# Tuning a minibinder against a Leptospira nuclear transport factor 2 family protein

Target sequence: MVTDQMNIEGKKKSLEKEFLSIMKNIDERNISEVESKFHNEYADSVYIKGSESVFSSNNSNYIQSLRDGKIGGVRRDVQIHSVDFLDRFGFVLAALESNVMKFQSMYTFYLDQADWKLIKAVVVAEKK

Starting minibinder: PSPERRRLVRSLREVAERYARALERDGGSGDSEEISEAREMLFFAHLEARGLYRDNEEDLREAERLIRAFDFSDFDPSKLDRLLSFIEQ

This is the structural model for those sequences.
Amino acid sequence: MVTDQMNIEGKKKSLEKEFLSIMKNIDERNISEVESKFHNEYADSVYIKGSESVFSSNNSNYIQSLRDGKIGGVRRDVQIHSVDFLDRFGFVLAALESNVMKFQSMYTFYLDQADWKLIKAVVVAEKK
Amino acid sequence: PSPERRRLVRSLREVAERYARALERDGGSGDSEEISEAREMLFFAHLEARGLYRDNEEDLREAERLIRAFDFSDFDPSKLDRLLSFIEQ
Repeated sequence: MVTDQMNIEGKKKSLEKEFLSIMKNIDERNISEVESKFHNEYADSVYIKGSESVFSSNNSNYIQSLRDGKIGGVRRDVQIHSVDFLDRFGFVLAALESNVMKFQSMYTFYLDQADWKLIKAVVVAEKK
Repeated sequence: PSPERRRLVRSLREVAERYARALERDGGSGDSEEISEAREMLFFAHLEARGLYRDNEEDLREAERLIRAFDFSDFDPSKLDRLLSFIEQ
């Protein structure tokens, strides 16, 4: 929970905690926890390194892929490189790595009534 | 075949090998992390195939049909062979 009185370091810690929580819940396929933290307007763009294409999904497509077992269920190591803010938006630049994939990603969160919700992702995916 | 197609073929062979090893280790369970890894690799291989055929709707539809027919729950080497042959032509 984030209040108007919280300083920037507190906002950073709150966002990092929420980001790590969402990533862990994806890796564990805790679907209702993940779904509760995705903004209704969530959208992403995914580029697979070495390809010529960018792919997009939205809230329902992402959650359905998780339900179908097409994604998730794979433990990933997470490195947060930076956290920045633009008013109600928070941005997390991070690297994620499993046994089979590496990701370099920028995640955008929106502060919705004191709760951080994931609203955008831009992902560079690479097969190991 | 192009370098991009050969890379996709190698990825799909690796997916199949990981899946087969996971099944031997788990006694046929569908829930191991290794199975999830193989499914995720297949998910991204599917995206690569969509990119490869993005300018040809007929080829894109066929690639997607063959990838969907390649189902880990009912692994069939002939389905894999058909998919790989399509990609390599």

All structures and binding effects here are computed estimates that would need confirming by experiment.

## Glutamate 33 to aspartate, phenylalanine 43 to proline

For the Asp33/Pro43 mutant, predicted affinity fell sharply relative to the starting design. In helix 2, Glu33 had packed against the target's Val74 and Arg75, gripping the latter by a salt bridge and a backbone hydrogen bond, while Phe43 rested on target Lys70 and Ile71. The mutant could not be placed reliably. Proline may have distorted the helix, and aspartate has less reach than glutamate.

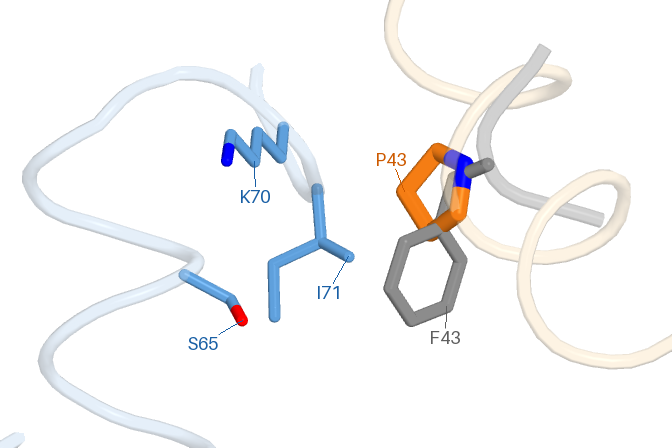
Phenylalanine 43 to proline near target Ser65, Lys70 and Ile71, with the old side chain gray, the new one orange and target residues blue. The close-ups each come from a single predicted structure, whose polar contacts are dashed; only those that persist from model to model count as bonds in the text.

## Glutamate 40 to asparagine, alanine 45 to leucine

Consider Asn40 with Leu45, both in helix 2. Predicted affinity was raised, making this the running best. Glu40 had only grazed the target, whereas asparagine hydrogen-bonded to the backbone of target Lys70 and Gly72. Its amide can both donate and accept hydrogen bonds, which probably suited this loop. Leu45 reached target Lys127, as alanine had not, and the binder's Glu48 gained a salt bridge to that lysine.

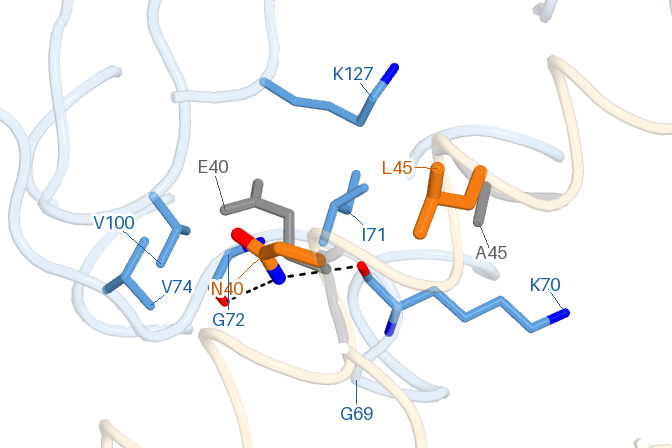
Glutamate 40 to asparagine and alanine 45 to leucine, with target Lys70, Gly72 and Lys127.

## Serine 29 to aspartate, arginine 54 to lysine

The predicted verdict on these two loop substitutions was neutral for binding, and the running best stayed. Position 29 had no stable target contact either way. Lys54 only brushed target Glu52, with which Arg54 had formed a salt bridge, suggesting that this bridge contributed little.

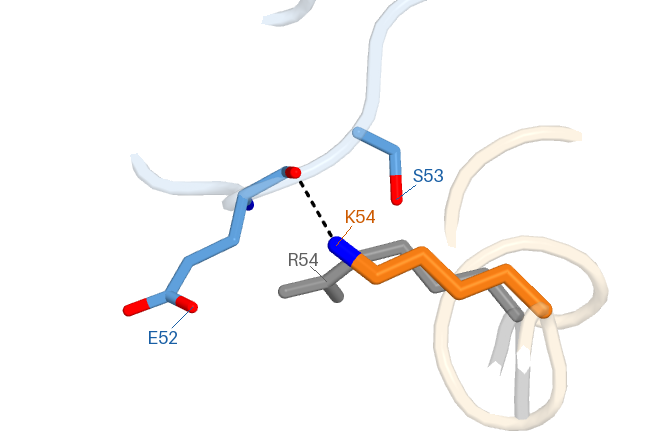
Arginine 54 to lysine beside target Glu52 and Ser53.

## Phenylalanine 43 to tyrosine, arginine 50 to serine

The Tyr43/Ser50 mutant was predicted to be a much weaker binder than the running best. Tyrosine still packed on target Lys70 and Ile71, while serine lost arginine's faint contact with target Phe55. The binder's Arg39 also came close to target Arg29. That repulsion or the added hydroxyl may have hurt, but the contacts did not clearly explain so large a drop.

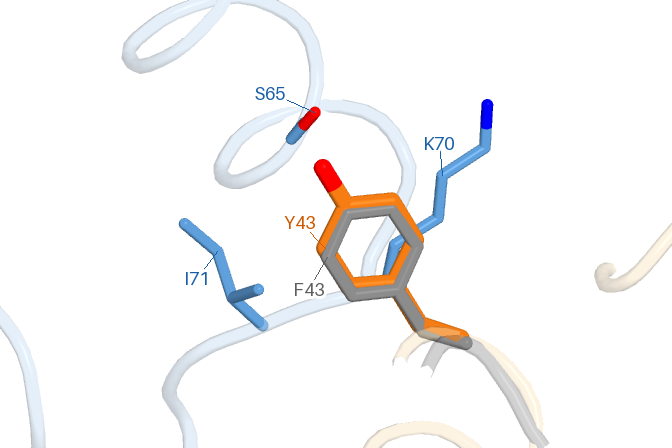
Phenylalanine 43 to tyrosine with target Ser65, Lys70 and Ile71.

## Arginine 50 to isoleucine, arginine 54 to tyrosine

For the Ile50/Tyr54 mutant, computed affinity fell far below the running best. Arg50 had lightly touched target Phe55, and Arg54 had paired with target Glu52. No trustworthy bound structure emerged, leaving the cause unclear. Losing the bridge alone seemed insufficient, since the Lys54 mutant had tolerated that.

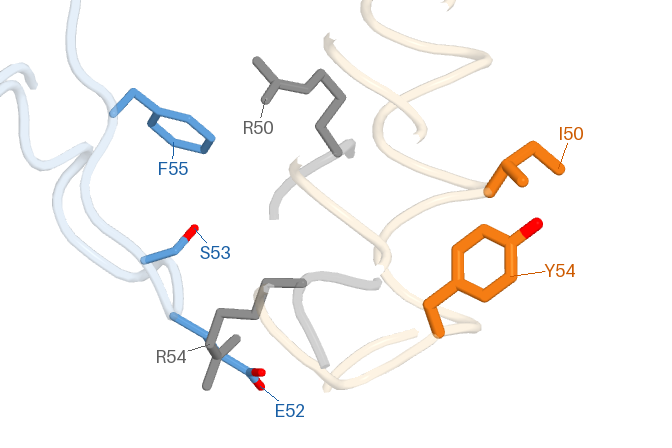
Arginine 50 to isoleucine and arginine 54 to tyrosine, overlaid on the earlier design's pose, with target Glu52, Ser53 and Phe55.

## Serine 11 to glutamate, glutamate 14 to glutamine

Consider Glu11 with Gln14, both in helix 1. Modelled affinity was raised, and both were carried forward. In the running best, neither position had held a stable target contact. Glu11 now formed a salt bridge with target Lys127, while Gln14 stayed uninvolved. A second acid beside that lysine plausibly explained the gain, even though the binder's Arg7 also drew near its positive charge.

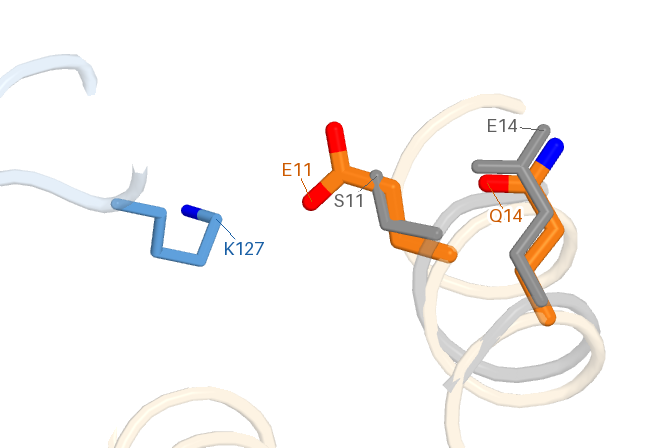
Serine 11 to glutamate and glutamate 14 to glutamine, with target Lys127.

## Asparagine 40 to serine, glutamate 48 to glutamine, arginine 54 to glutamine

Together these substitutions were predicted to be strongly destabilizing for binding. Ser40 lost both of asparagine's backbone partners. Gln48 packed on target Ile48 and Ser51 but could not keep the salt bridge to target Lys127, and Gln54 gave up the bridge to target Glu52. The binder's Glu11 and Leu45 also let go of Lys127, although its Met41 now touched it. The accumulated polar losses were the likely cause.

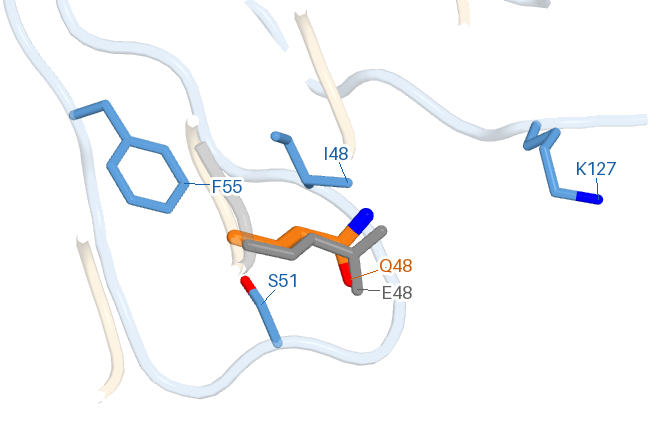
Glutamate 48 to glutamine with target Ile48, Ser51, Phe55 and Lys127.

## Asparagine 40 to serine, phenylalanine 43 to tryptophan

The Ser40/Trp43 mutant was a weaker predicted binder than the running best. Serine again missed the backbone of target Lys70 and Gly72, perhaps for lack of reach. Tryptophan kept phenylalanine's contact with Lys70 but lost target Ile71, so the larger ring apparently fitted less well.

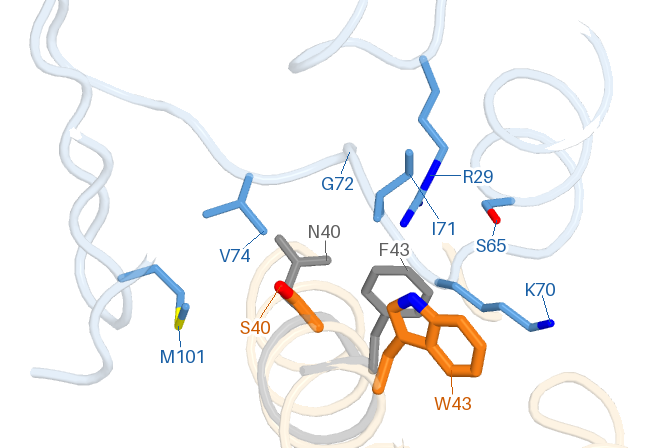
Asparagine 40 to serine and phenylalanine 43 to tryptophan, with target Lys70, Ile71, Gly72 and Met101.

## Glutamate 37 to lysine, phenylalanine 43 to tryptophan, glutamate 48 to lysine

For this triple mutant in helix 2, predicted affinity fell steeply. Lys37 still lay against target Val74 and Val100 but lost glutamate's hydrogen bond to target Asn99. Trp43 again missed target Ile71. Lys48 hardly reached target Ile48, and the bridges from binder positions 48 and 11 to target Lys127 both vanished. Added positive charge probably suited this lysine- and arginine-bearing surface poorly.

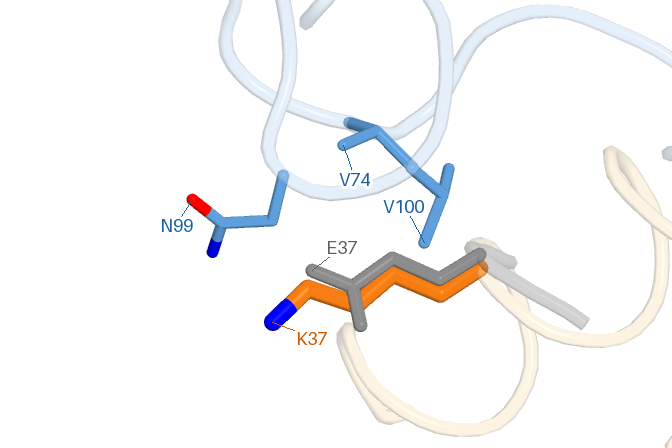
Glutamate 37 to lysine with target Val74, Asn99 and Val100.

## Methionine 41 to leucine, aspartate 59 to lysine, phenylalanine 75 to glycine

Consider Leu41, Lys59 and Gly75 together. Computed affinity was raised, giving a new running best. In helix 2, Leu41 kept methionine's packing on target Val100 and added Lys127, whose long hydrocarbon stem can accommodate a nonpolar neighbor. Position 59 in helix 3 and position 75 in a loop had no stable target contacts before or after, and the binder's Phe72 lost touch with target Lys70. Leucine was the likeliest contributor, though it was not tested alone.

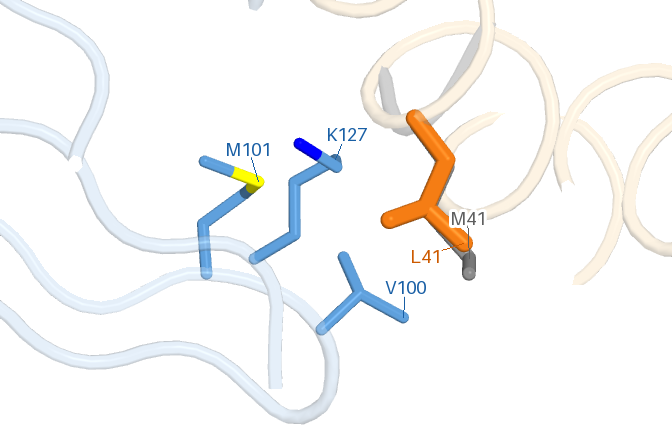
Methionine 41 to leucine with target Val100, Met101 and Lys127.

## Leucine 83 to alanine, serine 85 to alanine

The predicted verdict on this helix 4 pair was destabilizing for binding, and it was dropped. Neither position engaged the target before or after, so contacts offered no explanation. Trimming the leucine may have loosened the binder's own fold.

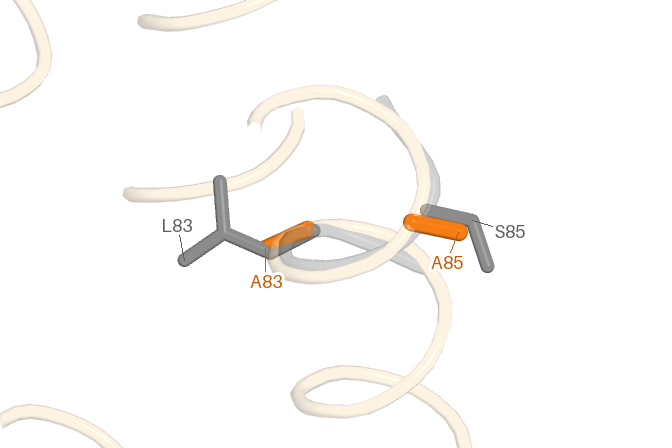
Leucine 83 to alanine and serine 85 to alanine, with no target residue near enough to draw.

## Arginine 7 to threonine, asparagine 40 to lysine

The Thr7/Lys40 mutant was modelled as a far weaker binder than the running best. Thr7 removed a positive charge near target Lys127, which should have been welcome. Lys40, however, traded asparagine's backbone hydrogen bonds for packing on target Met101 and Phe103, and brought its charge near target Arg76. As with serine, losing those bonds probably mattered, here compounded by repulsion.

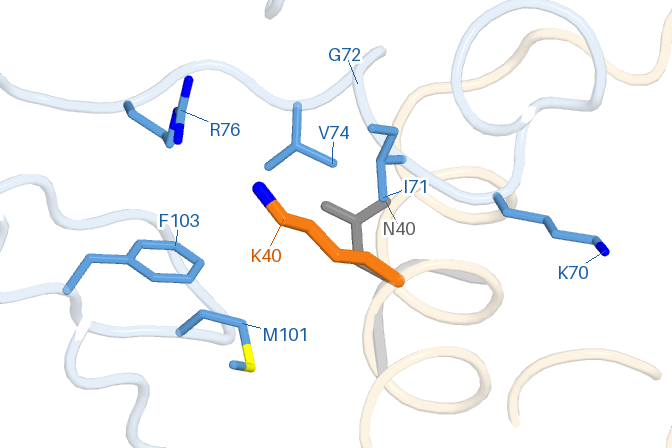
Asparagine 40 to lysine with target Lys70, Gly72, Arg76, Met101 and Phe103.

## Isoleucine 67 to phenylalanine, arginine 68 to aspartate

For this helix 3 mutant, predicted affinity rose, and it became the running best. Neither original residue had held onto the target, nor did Phe67, but the binder's Asp68 formed a salt bridge with target Lys70. The binder's Phe72 also settled against the target's Asp68 and Lys70, and its Asn40 against target Ile71, while its Glu48 left target Ser51. The charge reversal probably helped draw helix 3 into the interface.

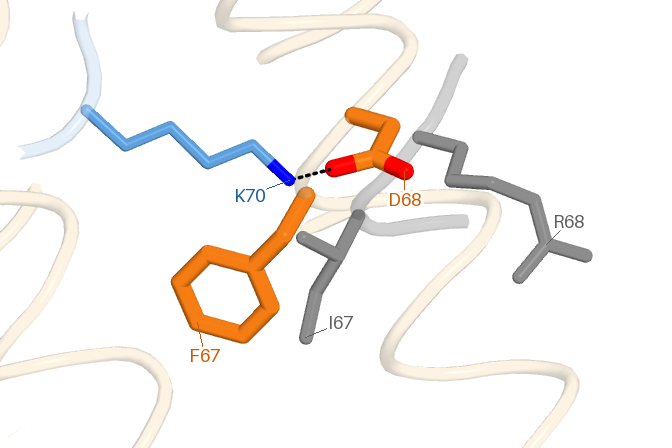
Arginine 68 to aspartate and isoleucine 67 to phenylalanine, with target Lys70.

## Glutamate 37 to glutamine, leucine 41 to isoleucine

Consider Gln37 with Ile41. Predicted affinity was greatly lowered relative to the running best. Both kept their predecessors' packing, but Gln37 lost the hydrogen bond to target Asn99, and the binder's Arg39 lost one to the backbone of target Gly69. The charged carboxylate may have been the better acceptor, and isoleucine's branching is less comfortable in a helix.

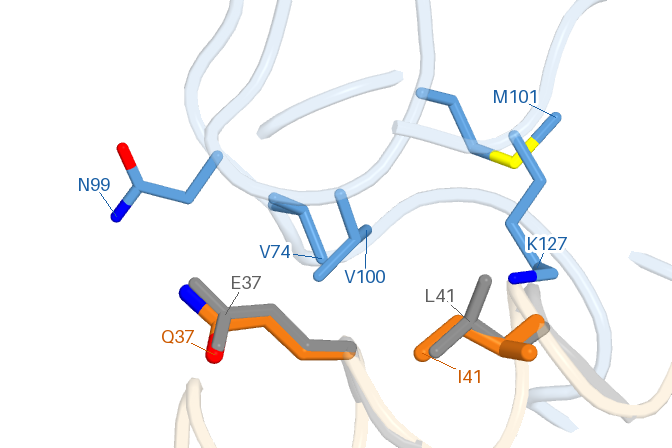
Glutamate 37 to glutamine and leucine 41 to isoleucine, with target Val74, Asn99, Val100 and Lys127.

## Glutamate 37 to tryptophan, arginine 54 to histidine

The computed verdict on this pair was strongly destabilizing for binding. Trp37 covered target Val74, Asn99 and Val100 but, like lysine and glutamine, made no hydrogen bond to Asn99. The binder's Glu33 also lost its hold on Val74 and the backbone of target Arg75. His54 gave up only faint contacts, so position 37 was the stronger suspect.

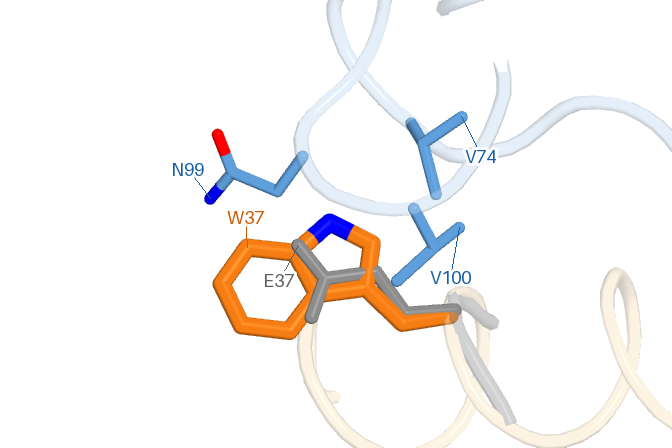
Glutamate 37 to tryptophan with target Val74, Asn99 and Val100.

## Phenylalanine 43 to leucine, arginine 50 to glutamine

The Leu43/Gln50 mutant was expected to be a weaker binder than the running best. Leucine only skimmed target Lys70 and Ile71, where the flat ring had packed, and the binder's Arg39 and Asn40 lost contacts with the same loop. Gln50 sat more firmly than arginine on target Phe55, apparently without compensating.

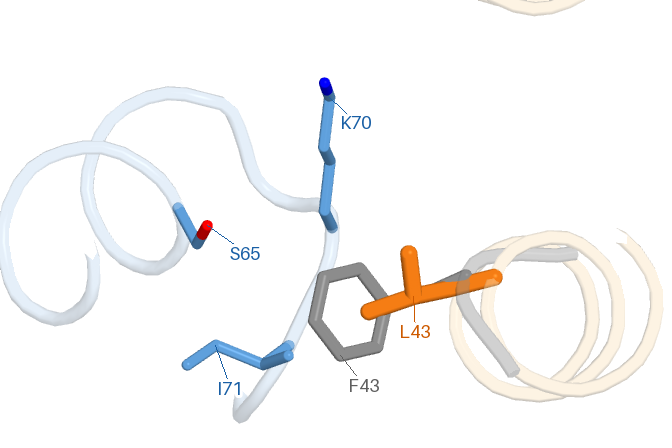
Phenylalanine 43 to leucine with target Ser65, Lys70 and Ile71.

## Arginine 18 to glutamine, leucine 45 to phenylalanine, aspartate 68 to glutamate

For this triple mutant, predicted affinity fell markedly. Gln18, in helix 1, lost a slight contact with target Val100. Phe45 still packed on target Lys127, but the binder's Glu11 no longer bridged to it, perhaps displaced by the ring. Glu68 lost the bridge to target Lys70 despite keeping its charge, suggesting that length mattered too.

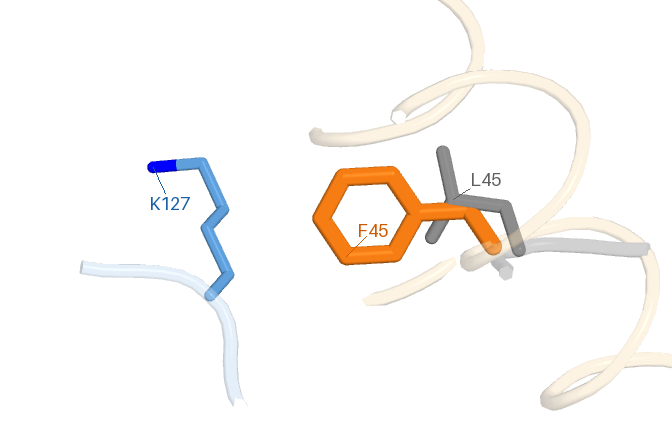
Leucine 45 to phenylalanine with target Lys127.

## What this target wants from a binder

The best design was the one that introduced Phe67 and Asp68, on top of Glu11, Gln14, Asn40, Leu41, Leu45, Lys59 and Gly75. It had a confidently modelled interface and was predicted to bind far better than the starting design.

Final minibinder: PSPERRRLVRELRQVAERYARALERDGGSGDSEEISEARNLLFFLHLEARGLYRDNEEKLREAERLFDAFDFSDGDPSKLDRLLSFIEQ

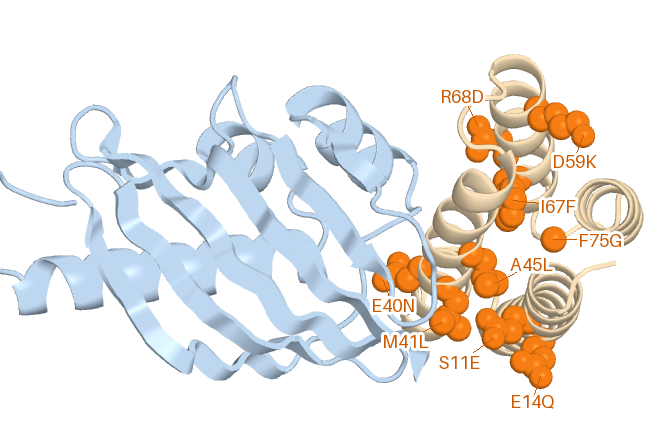
The final complex, with the target pale blue, the binder pale orange and side chains that differ from the start as orange spheres.

Substitutions always came in groups, so preferences at single positions remain inferences. The predictions favored an interface carried by helix 2, with a nonpolar center. The binder's Phe44 packed on target Ile48, Met101, Phe103 and Ala125, and its Leu47 on target Ile48 and Phe55, although neither was varied. Phenylalanine at 43 suited target Lys70 and Ile71, and leucines at 41 and 45 suited the stem of target Lys127.

Around that center, the predictions favored well-placed polar groups: Glu33 for target Arg75, Glu37 for target Asn99, and Asn40 for the backbone of target Lys70 and Gly72. Acids from three helices met the target's lysines, with Glu11 and Glu48 bridging to Lys127 and the binder's Asp68 to Lys70.

The predictions argued against positive charge at binder positions 37, 40 and 48, against proline in helix 2, and against replacing Phe43. Even conservative swaps, such as glutamine at 37 or glutamate at 68, came with lost polar bonds and weaker predicted binding.